Engineer: The target is the tail terminator, with this sequence: MAGLPPSVIAAQEFSPIEDLLLAALAYYLPDVKAGTLIMMAQTFPFIHLRRLDSYGVWAGDERFIDDAHMAIYAYAEDPDGDEDAGRLAEAVRASLMRARRARFGVPELGHFVGLTMTASPRRVPDWATATGPVQYADLPAGVWRYETRFDVTVRRPRQQP

The starting minibinder is: SSFREAFGELARRYGANEEEMEDLGRRLDDLEERHGERLPETMERFYSALERLEQLYEMRERASPEEREELESAIEGLLERIDRKLRELRRKYQ

Analyst: Structures and outcomes here are computed, not measured, with each change judged by how a prediction model rates the interface.

Engineer: What does Leu56Tyr do? Binder Leu56, on helix 3, has no lasting contact with the target.

Analyst: This candidate scores above the start and becomes the reference. Tyr56 rests against target Thr43 and Glu77 and hydrogen-bonds to Glu77. That apparently outweighs a lost hydrogen bond from binder Arg52 to the backbone of target Gln42.

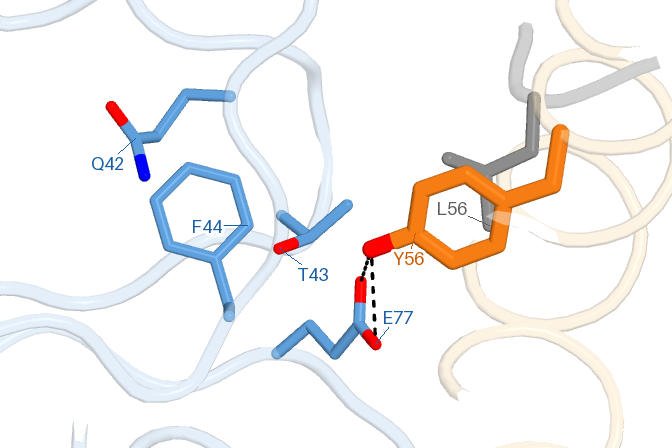
Leu56Tyr, with the old side chain gray, the new one orange, and target Gln42, Thr43, Phe44 and Glu77 blue. Only one of the repeated predictions is pictured each time, with dashes for its possible hydrogen bonds; the discussion ignores those that don't recur across predictions.

Engineer: And Tyr56Arg/Ile82Met? It replaces that tyrosine and a helix 4 residue touching target Pro79.

Analyst: It scores far below the reference, with no reliable placement on the target. Losing the tyrosine's contacts is a plausible cause, but either change could be responsible.

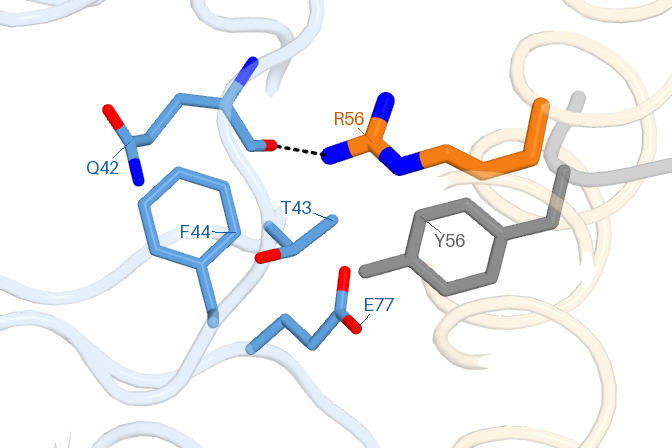
Tyr56Arg beside target Thr43, Phe44 and Glu77.

Engineer: What about Arg84Met, on helix 4, where the arginine has no regular target partner?

Analyst: The two designs score about level, so Arg84 stays. Methionine finds no partner either, which probably explains the tie.

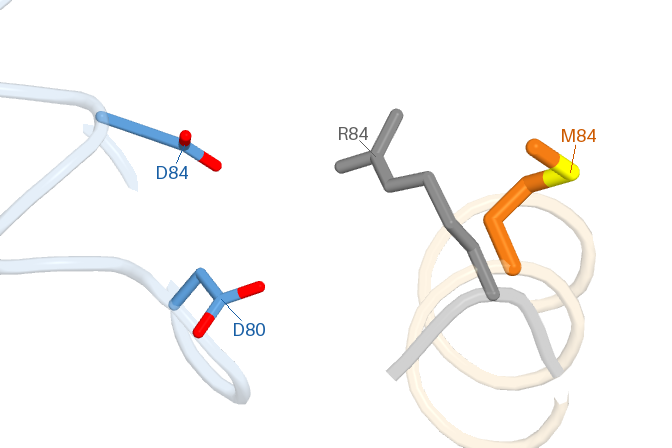
Arg84Met with target Asp80 and Asp84.

Engineer: How does Arg4Ala/Tyr56Leu fare? Binder Arg4, on helix 1, makes no stable contact, while Tyr56 meets target Thr43 and Glu77.

Analyst: It is predicted to bind more weakly and is dropped. Neither new residue engages the target. Small gains elsewhere seem not to replace the tyrosine, consistent with the earlier result for Leu56Tyr alone.

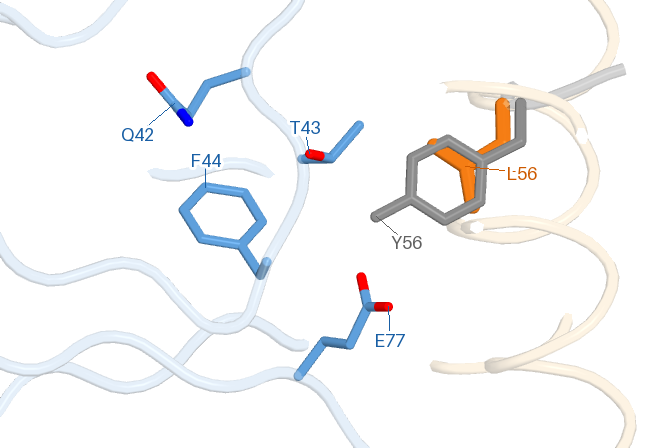
Tyr56Leu near target Thr43, Phe44 and Glu77.

Engineer: Binder Lys85, on helix 4, lies against target Pro79 and Asp80 and forms a salt bridge with Asp80. What happens with Lys85Asn?

Analyst: The candidate scores far below the reference, so lysine stays. No dependable complex emerges. Asparagine is short and neutral, so it presumably lacks both the reach and the charge for this acidic loop.

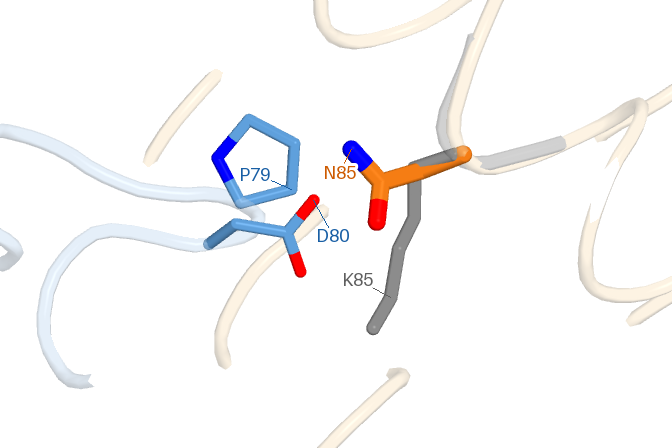
Lys85Asn laid onto the earlier design's pose, with target Pro79 and Asp80.

Engineer: And Ser48Gly, on helix 3? The serine hydrogen-bonds to target Asp78.

Analyst: Tighter binding is predicted, and this becomes the reference. Gly48 only grazes target Asp78, Ala141 and Gly142, but binder Arg52 now presses against target Glu77 and Gly142. Removing the side chain may let the helix settle closer.

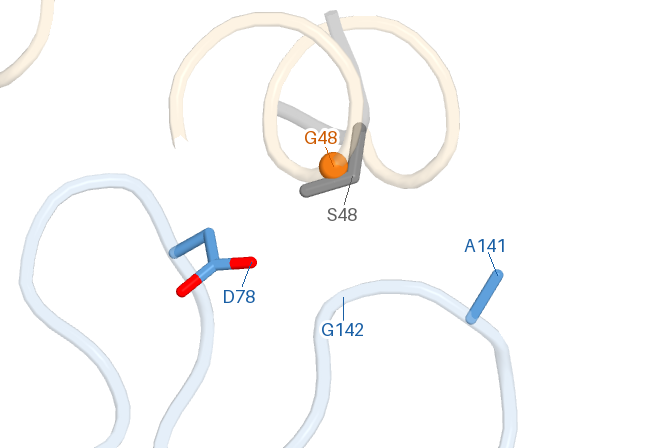
Ser48Gly with target Asp78, Ala141 and Gly142.

Engineer: What of Glu44Asp/Met59Asn, both on helix 3? Glu44 has no persistent contact, and Met59 touches target Ala141.

Analyst: The pair scores above the reference, and both changes carry forward. Asp44 remains unengaged and Asn59 still touches Ala141, so these contacts leave the gain unexplained. Later models show Asn59 hydrogen-bonding to the backbone of target Met40, which may contribute, but neither change is isolated.

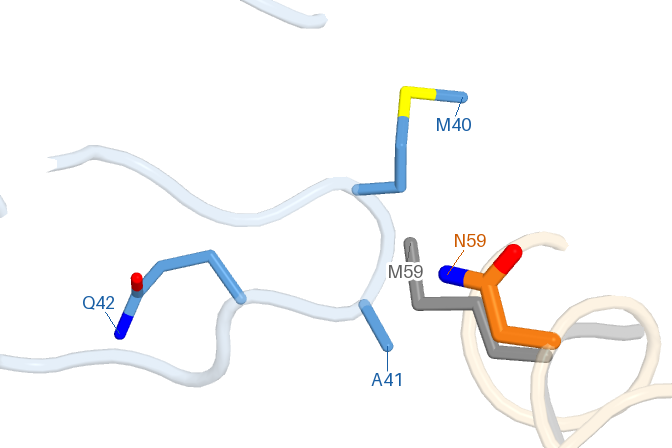
Met59Asn beside target Met40, Ala141 and Gln42.

Engineer: How about Gly48Phe/Arg52Tyr? Gly48 skims the target, while Arg52, a helical turn along, contacts target Phe44, Glu77, Gly142 and Val143 and pairs its charge with Glu77.

Analyst: That candidate is predicted to bind much more weakly and is discarded. Phe48 meets target Ala141 and Gly142, and Tyr52 keeps only Phe44 and Val143. The salt bridge goes, as does binder Tyr56's packing against Glu77. Lost charge and added bulk could both matter.

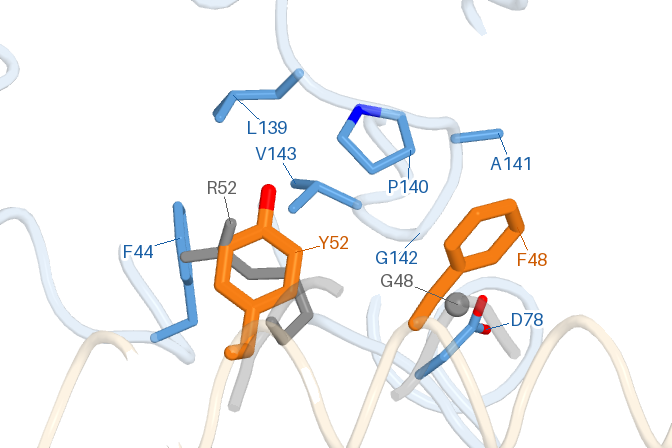
Gly48Phe/Arg52Tyr with target Phe44, Asp78 and Leu139 through Val143.

Engineer: And Glu51Ala/Glu88Lys? Glu51, on helix 3, leans on target Ala141, and Glu88, on helix 4, now has no consistent contact.

Analyst: It scores above the reference and takes its place. Ala51 only brushes Ala141, and Lys88 has no partner. Binder Lys85 gains a hydrogen bond to the backbone of target Pro79, while binder Arg45 loses its salt bridge to target Glu83. A less negative binder may suit this acidic site, though the credit cannot be divided between the changes.

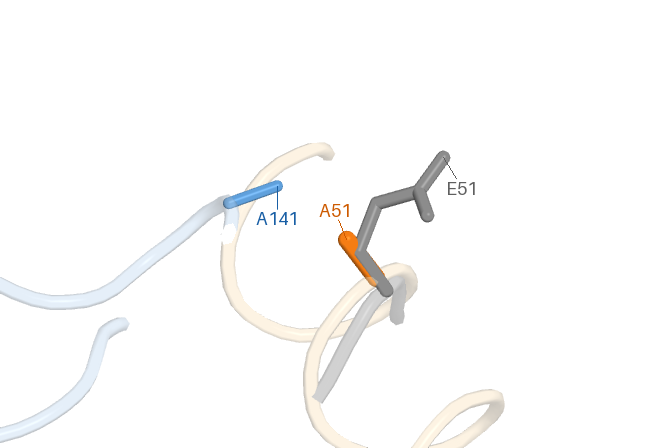
Glu51Ala next to target Ala141.

Engineer: Binder Phe46, on helix 3, sits against target Pro79. What does Phe46Met do?

Analyst: Predicted binding is essentially unchanged, and Phe46 stays. Methionine hardly reaches Pro79, while binder Arg45 regains its bridge to target Glu83, so the effects may cancel.

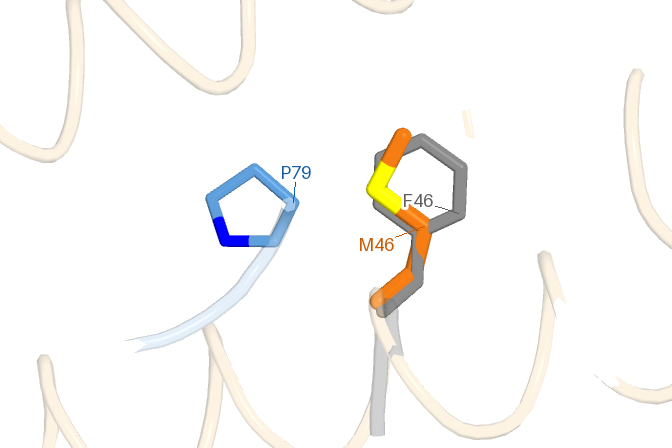
Phe46Met beside target Pro79.

Engineer: What about Arg52Ile? The arginine bridges to target Glu77 and also touches Phe44, Gly142 and Val143.

Analyst: It scores below the reference and is not kept. Ile52 contacts target Glu77, Pro140, Gly142 and Val143 but cannot form a salt bridge. Nonpolar contact seems an incomplete substitute for positive charge here.

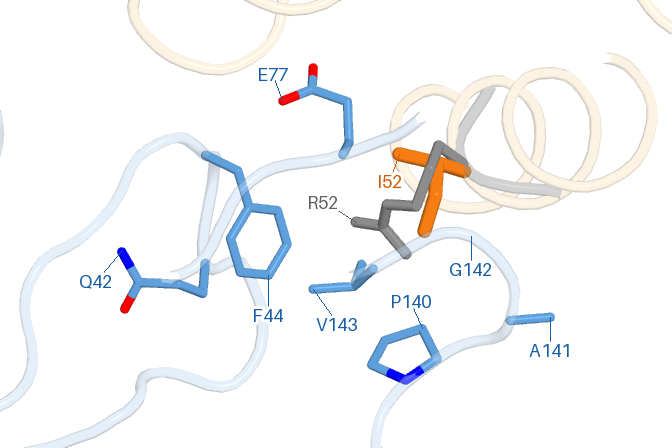
Arg52Ile among target Phe44, Glu77 and Pro140 through Val143.

Engineer: And Ala49Asn? This helix 3 alanine nestles against target Asp78 and Pro79.

Analyst: Much weaker binding is predicted, so alanine stays. Asn49 keeps both contacts and adds a hydrogen bond to the Asp78 backbone, but its neighbors rearrange. Among other shifts, binder Arg52 stops packing against target Glu77, and binder Lys85 loses its hydrogen bond to Pro79. The space is probably too tight for asparagine.

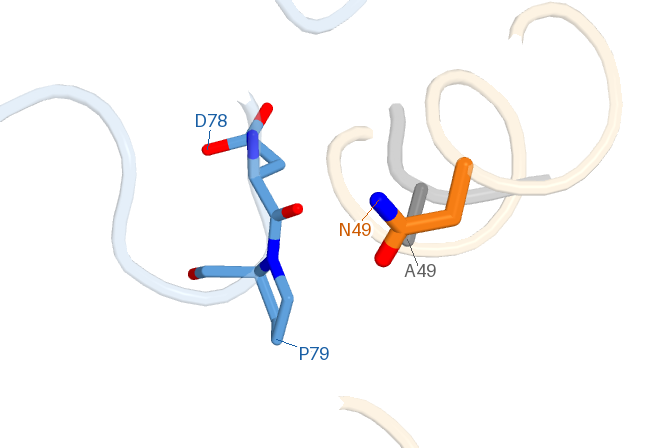
Ala49Asn with target Asp78 and Pro79.

Engineer: How does Ala49Ile/Ala74Leu do? It changes that same alanine and one on helix 4 touching target Thr43.

Analyst: It scores far below the reference, which stands. The model finds no trustworthy binding arrangement. Crowding at position 49 would fit the asparagine result, although Leu74 may also interfere.

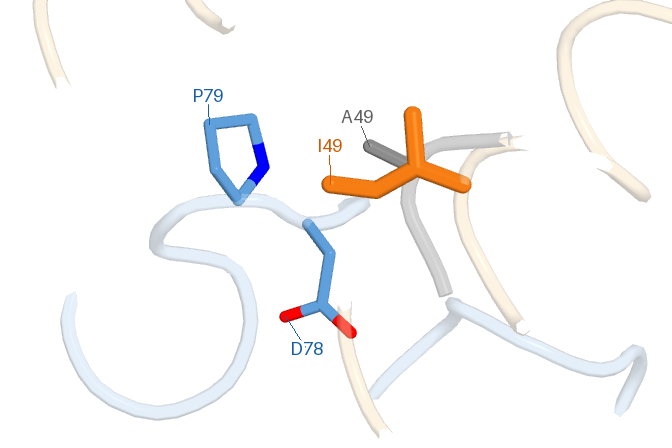
Ala49Ile with target Asp78 and Pro79.

Engineer: What happens with Ala51Met, where the alanine just brushes target Ala141?

Analyst: It scores about even with the reference, and Ala51 remains. Methionine makes fuller contact with Ala141, which suggests that packing there counts for little.

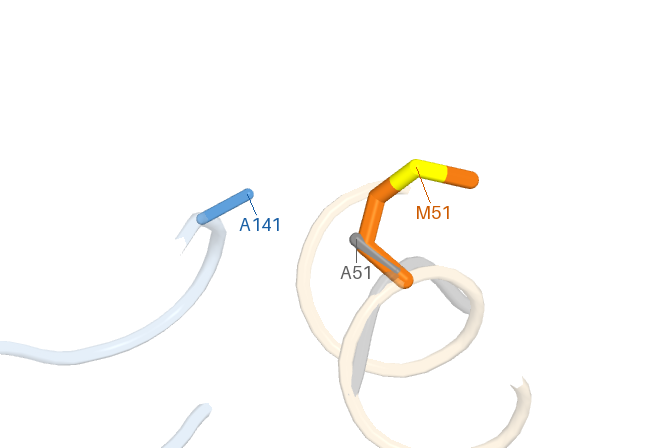
Ala51Met next to target Ala141.

Engineer: And Gly48Tyr? The glycine lightly touches target Asp78, Ala141 and Gly142.

Analyst: The candidate is predicted to bind more weakly, so glycine stays. Tyr48 lies on Ala141 and Gly142, while binder Arg52 trades target Gly142 and Val143 for Pro140 and the Gln42 backbone. The ring seems to displace the arginine from a more favorable position.

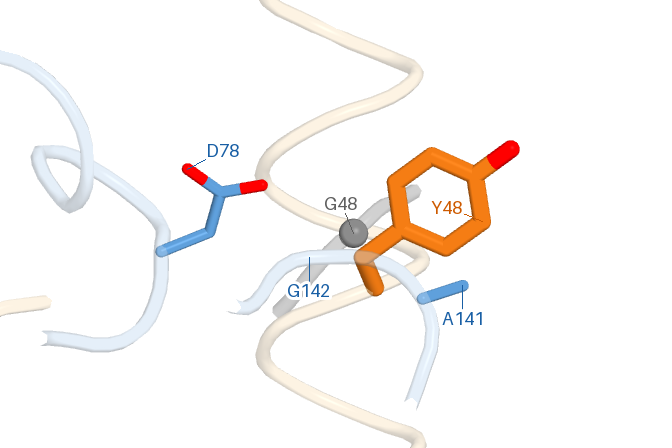
Gly48Tyr with target Asp78, Ala141 and Gly142.

Engineer: What about Tyr56Phe/Glu67Lys? Tyr56 rests on target Thr43 and Glu77, hydrogen-bonding to Glu77 and now the Phe44 backbone. Binder Glu67, on helix 4, grazes target Ala141.

Analyst: The pair scores far below the reference and is set aside. Phe56 keeps the packing but loses both hydrogen bonds, while Lys67 contacts Ala141 and bonds to its backbone. The missing hydroxyl is the likelier cause, though Lys67 cannot be ruled out.

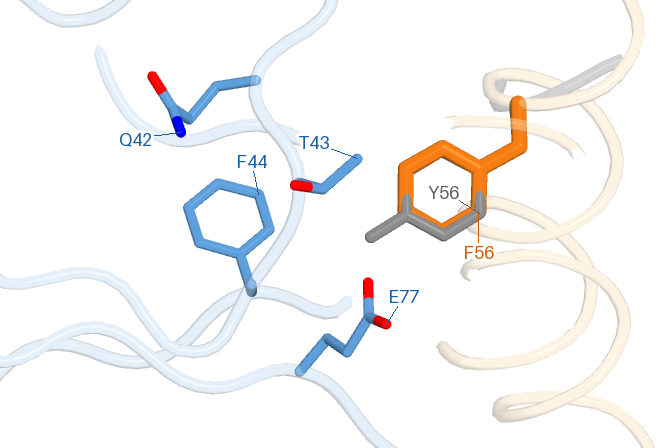
Tyr56Phe near target Thr43, Phe44 and Glu77.

Engineer: And Phe46His/Leu71Ile? Phe46 meets target Pro79, and binder Leu71, on helix 4, skims target Ala41 and Thr43.

Analyst: Weaker binding is predicted, and neither change is kept. Both new residues make the same contacts as the old, which offers no explanation. A more polar ring might suit proline less well.

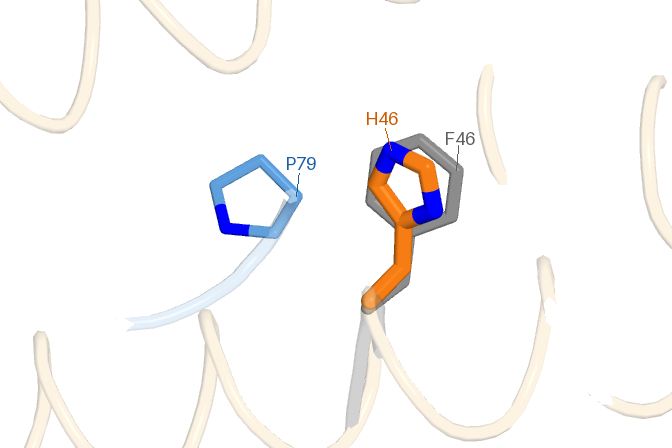
Phe46His beside target Pro79.

Engineer: How does Tyr56Phe/Asn59His fare? Tyr56 bonds to target Phe44 and Glu77, while binder Asn59 touches target Ala41 and bonds to the Met40 backbone.

Analyst: It scores far below the reference and is dropped, with no credible pose to inspect. Both candidates carrying Phe56 do poorly, which points toward the hydroxyl, but each includes a second change.

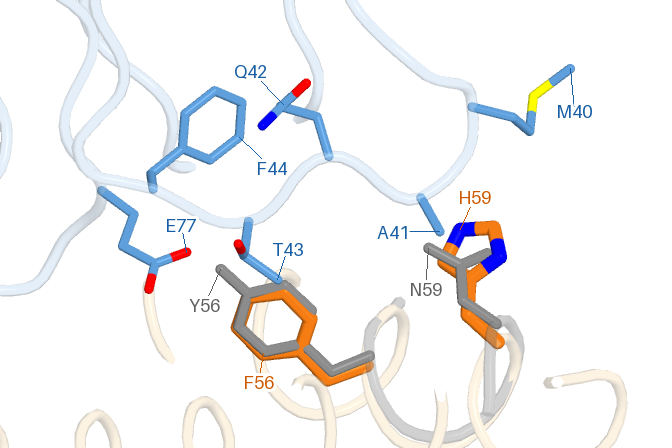
Tyr56Phe/Asn59His with target Met40 through Phe44 and Glu77.

Engineer: Which design comes out best overall?

Analyst: The one carrying Glu44Asp/Ser48Gly/Glu51Ala/Leu56Tyr/Met59Asn/Glu88Lys. It scores far above the start, and its interface is predicted with confidence.

Its sequence is: SSFREAFGELARRYGANEEEMEDLGRRLDDLEERHGERLPETMDRFYGALARLEQYYENRERASPEEREELESAIEGLLERIDRKLRKLRRKYQ

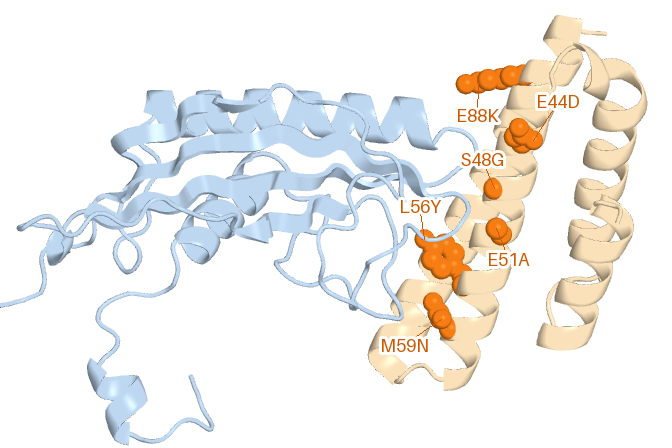
The whole final complex, with the target pale blue, the binder pale orange and the side chains that differ from the start as orange spheres.

Engineer: What does this target want from a binder?

Analyst: The predictions favor long, positive side chains on helices 3 and 4 facing the target's acidic stretch. Binder Arg52 and Arg81 pair with target Glu77, binder Arg45 with target Asp78, and binder Lys85 with target Asp80. Single changes support this at positions 52 and 85, while the others rest on modelled contacts.

They also favor tyrosine at binder position 56, where the ring packs and the hydroxyl can bond to target Glu77 and the Phe44 backbone. Binder Asn59 and Glu70 add polar contacts, the former to target Met40 and the latter to target Lys33 and Thr43. Where helix 3 approaches the target's loops, small residues do best: glycine at 48 and alanine at 49. Binder position 46 accepts phenylalanine or methionine, and positions 51 and 84 also tolerate methionine.

The predictions argue against bulk at binder positions 48 and 49, against removing the charge at 52 or 85, and probably against losing the hydroxyl at 56, even when the replacement brings new contacts.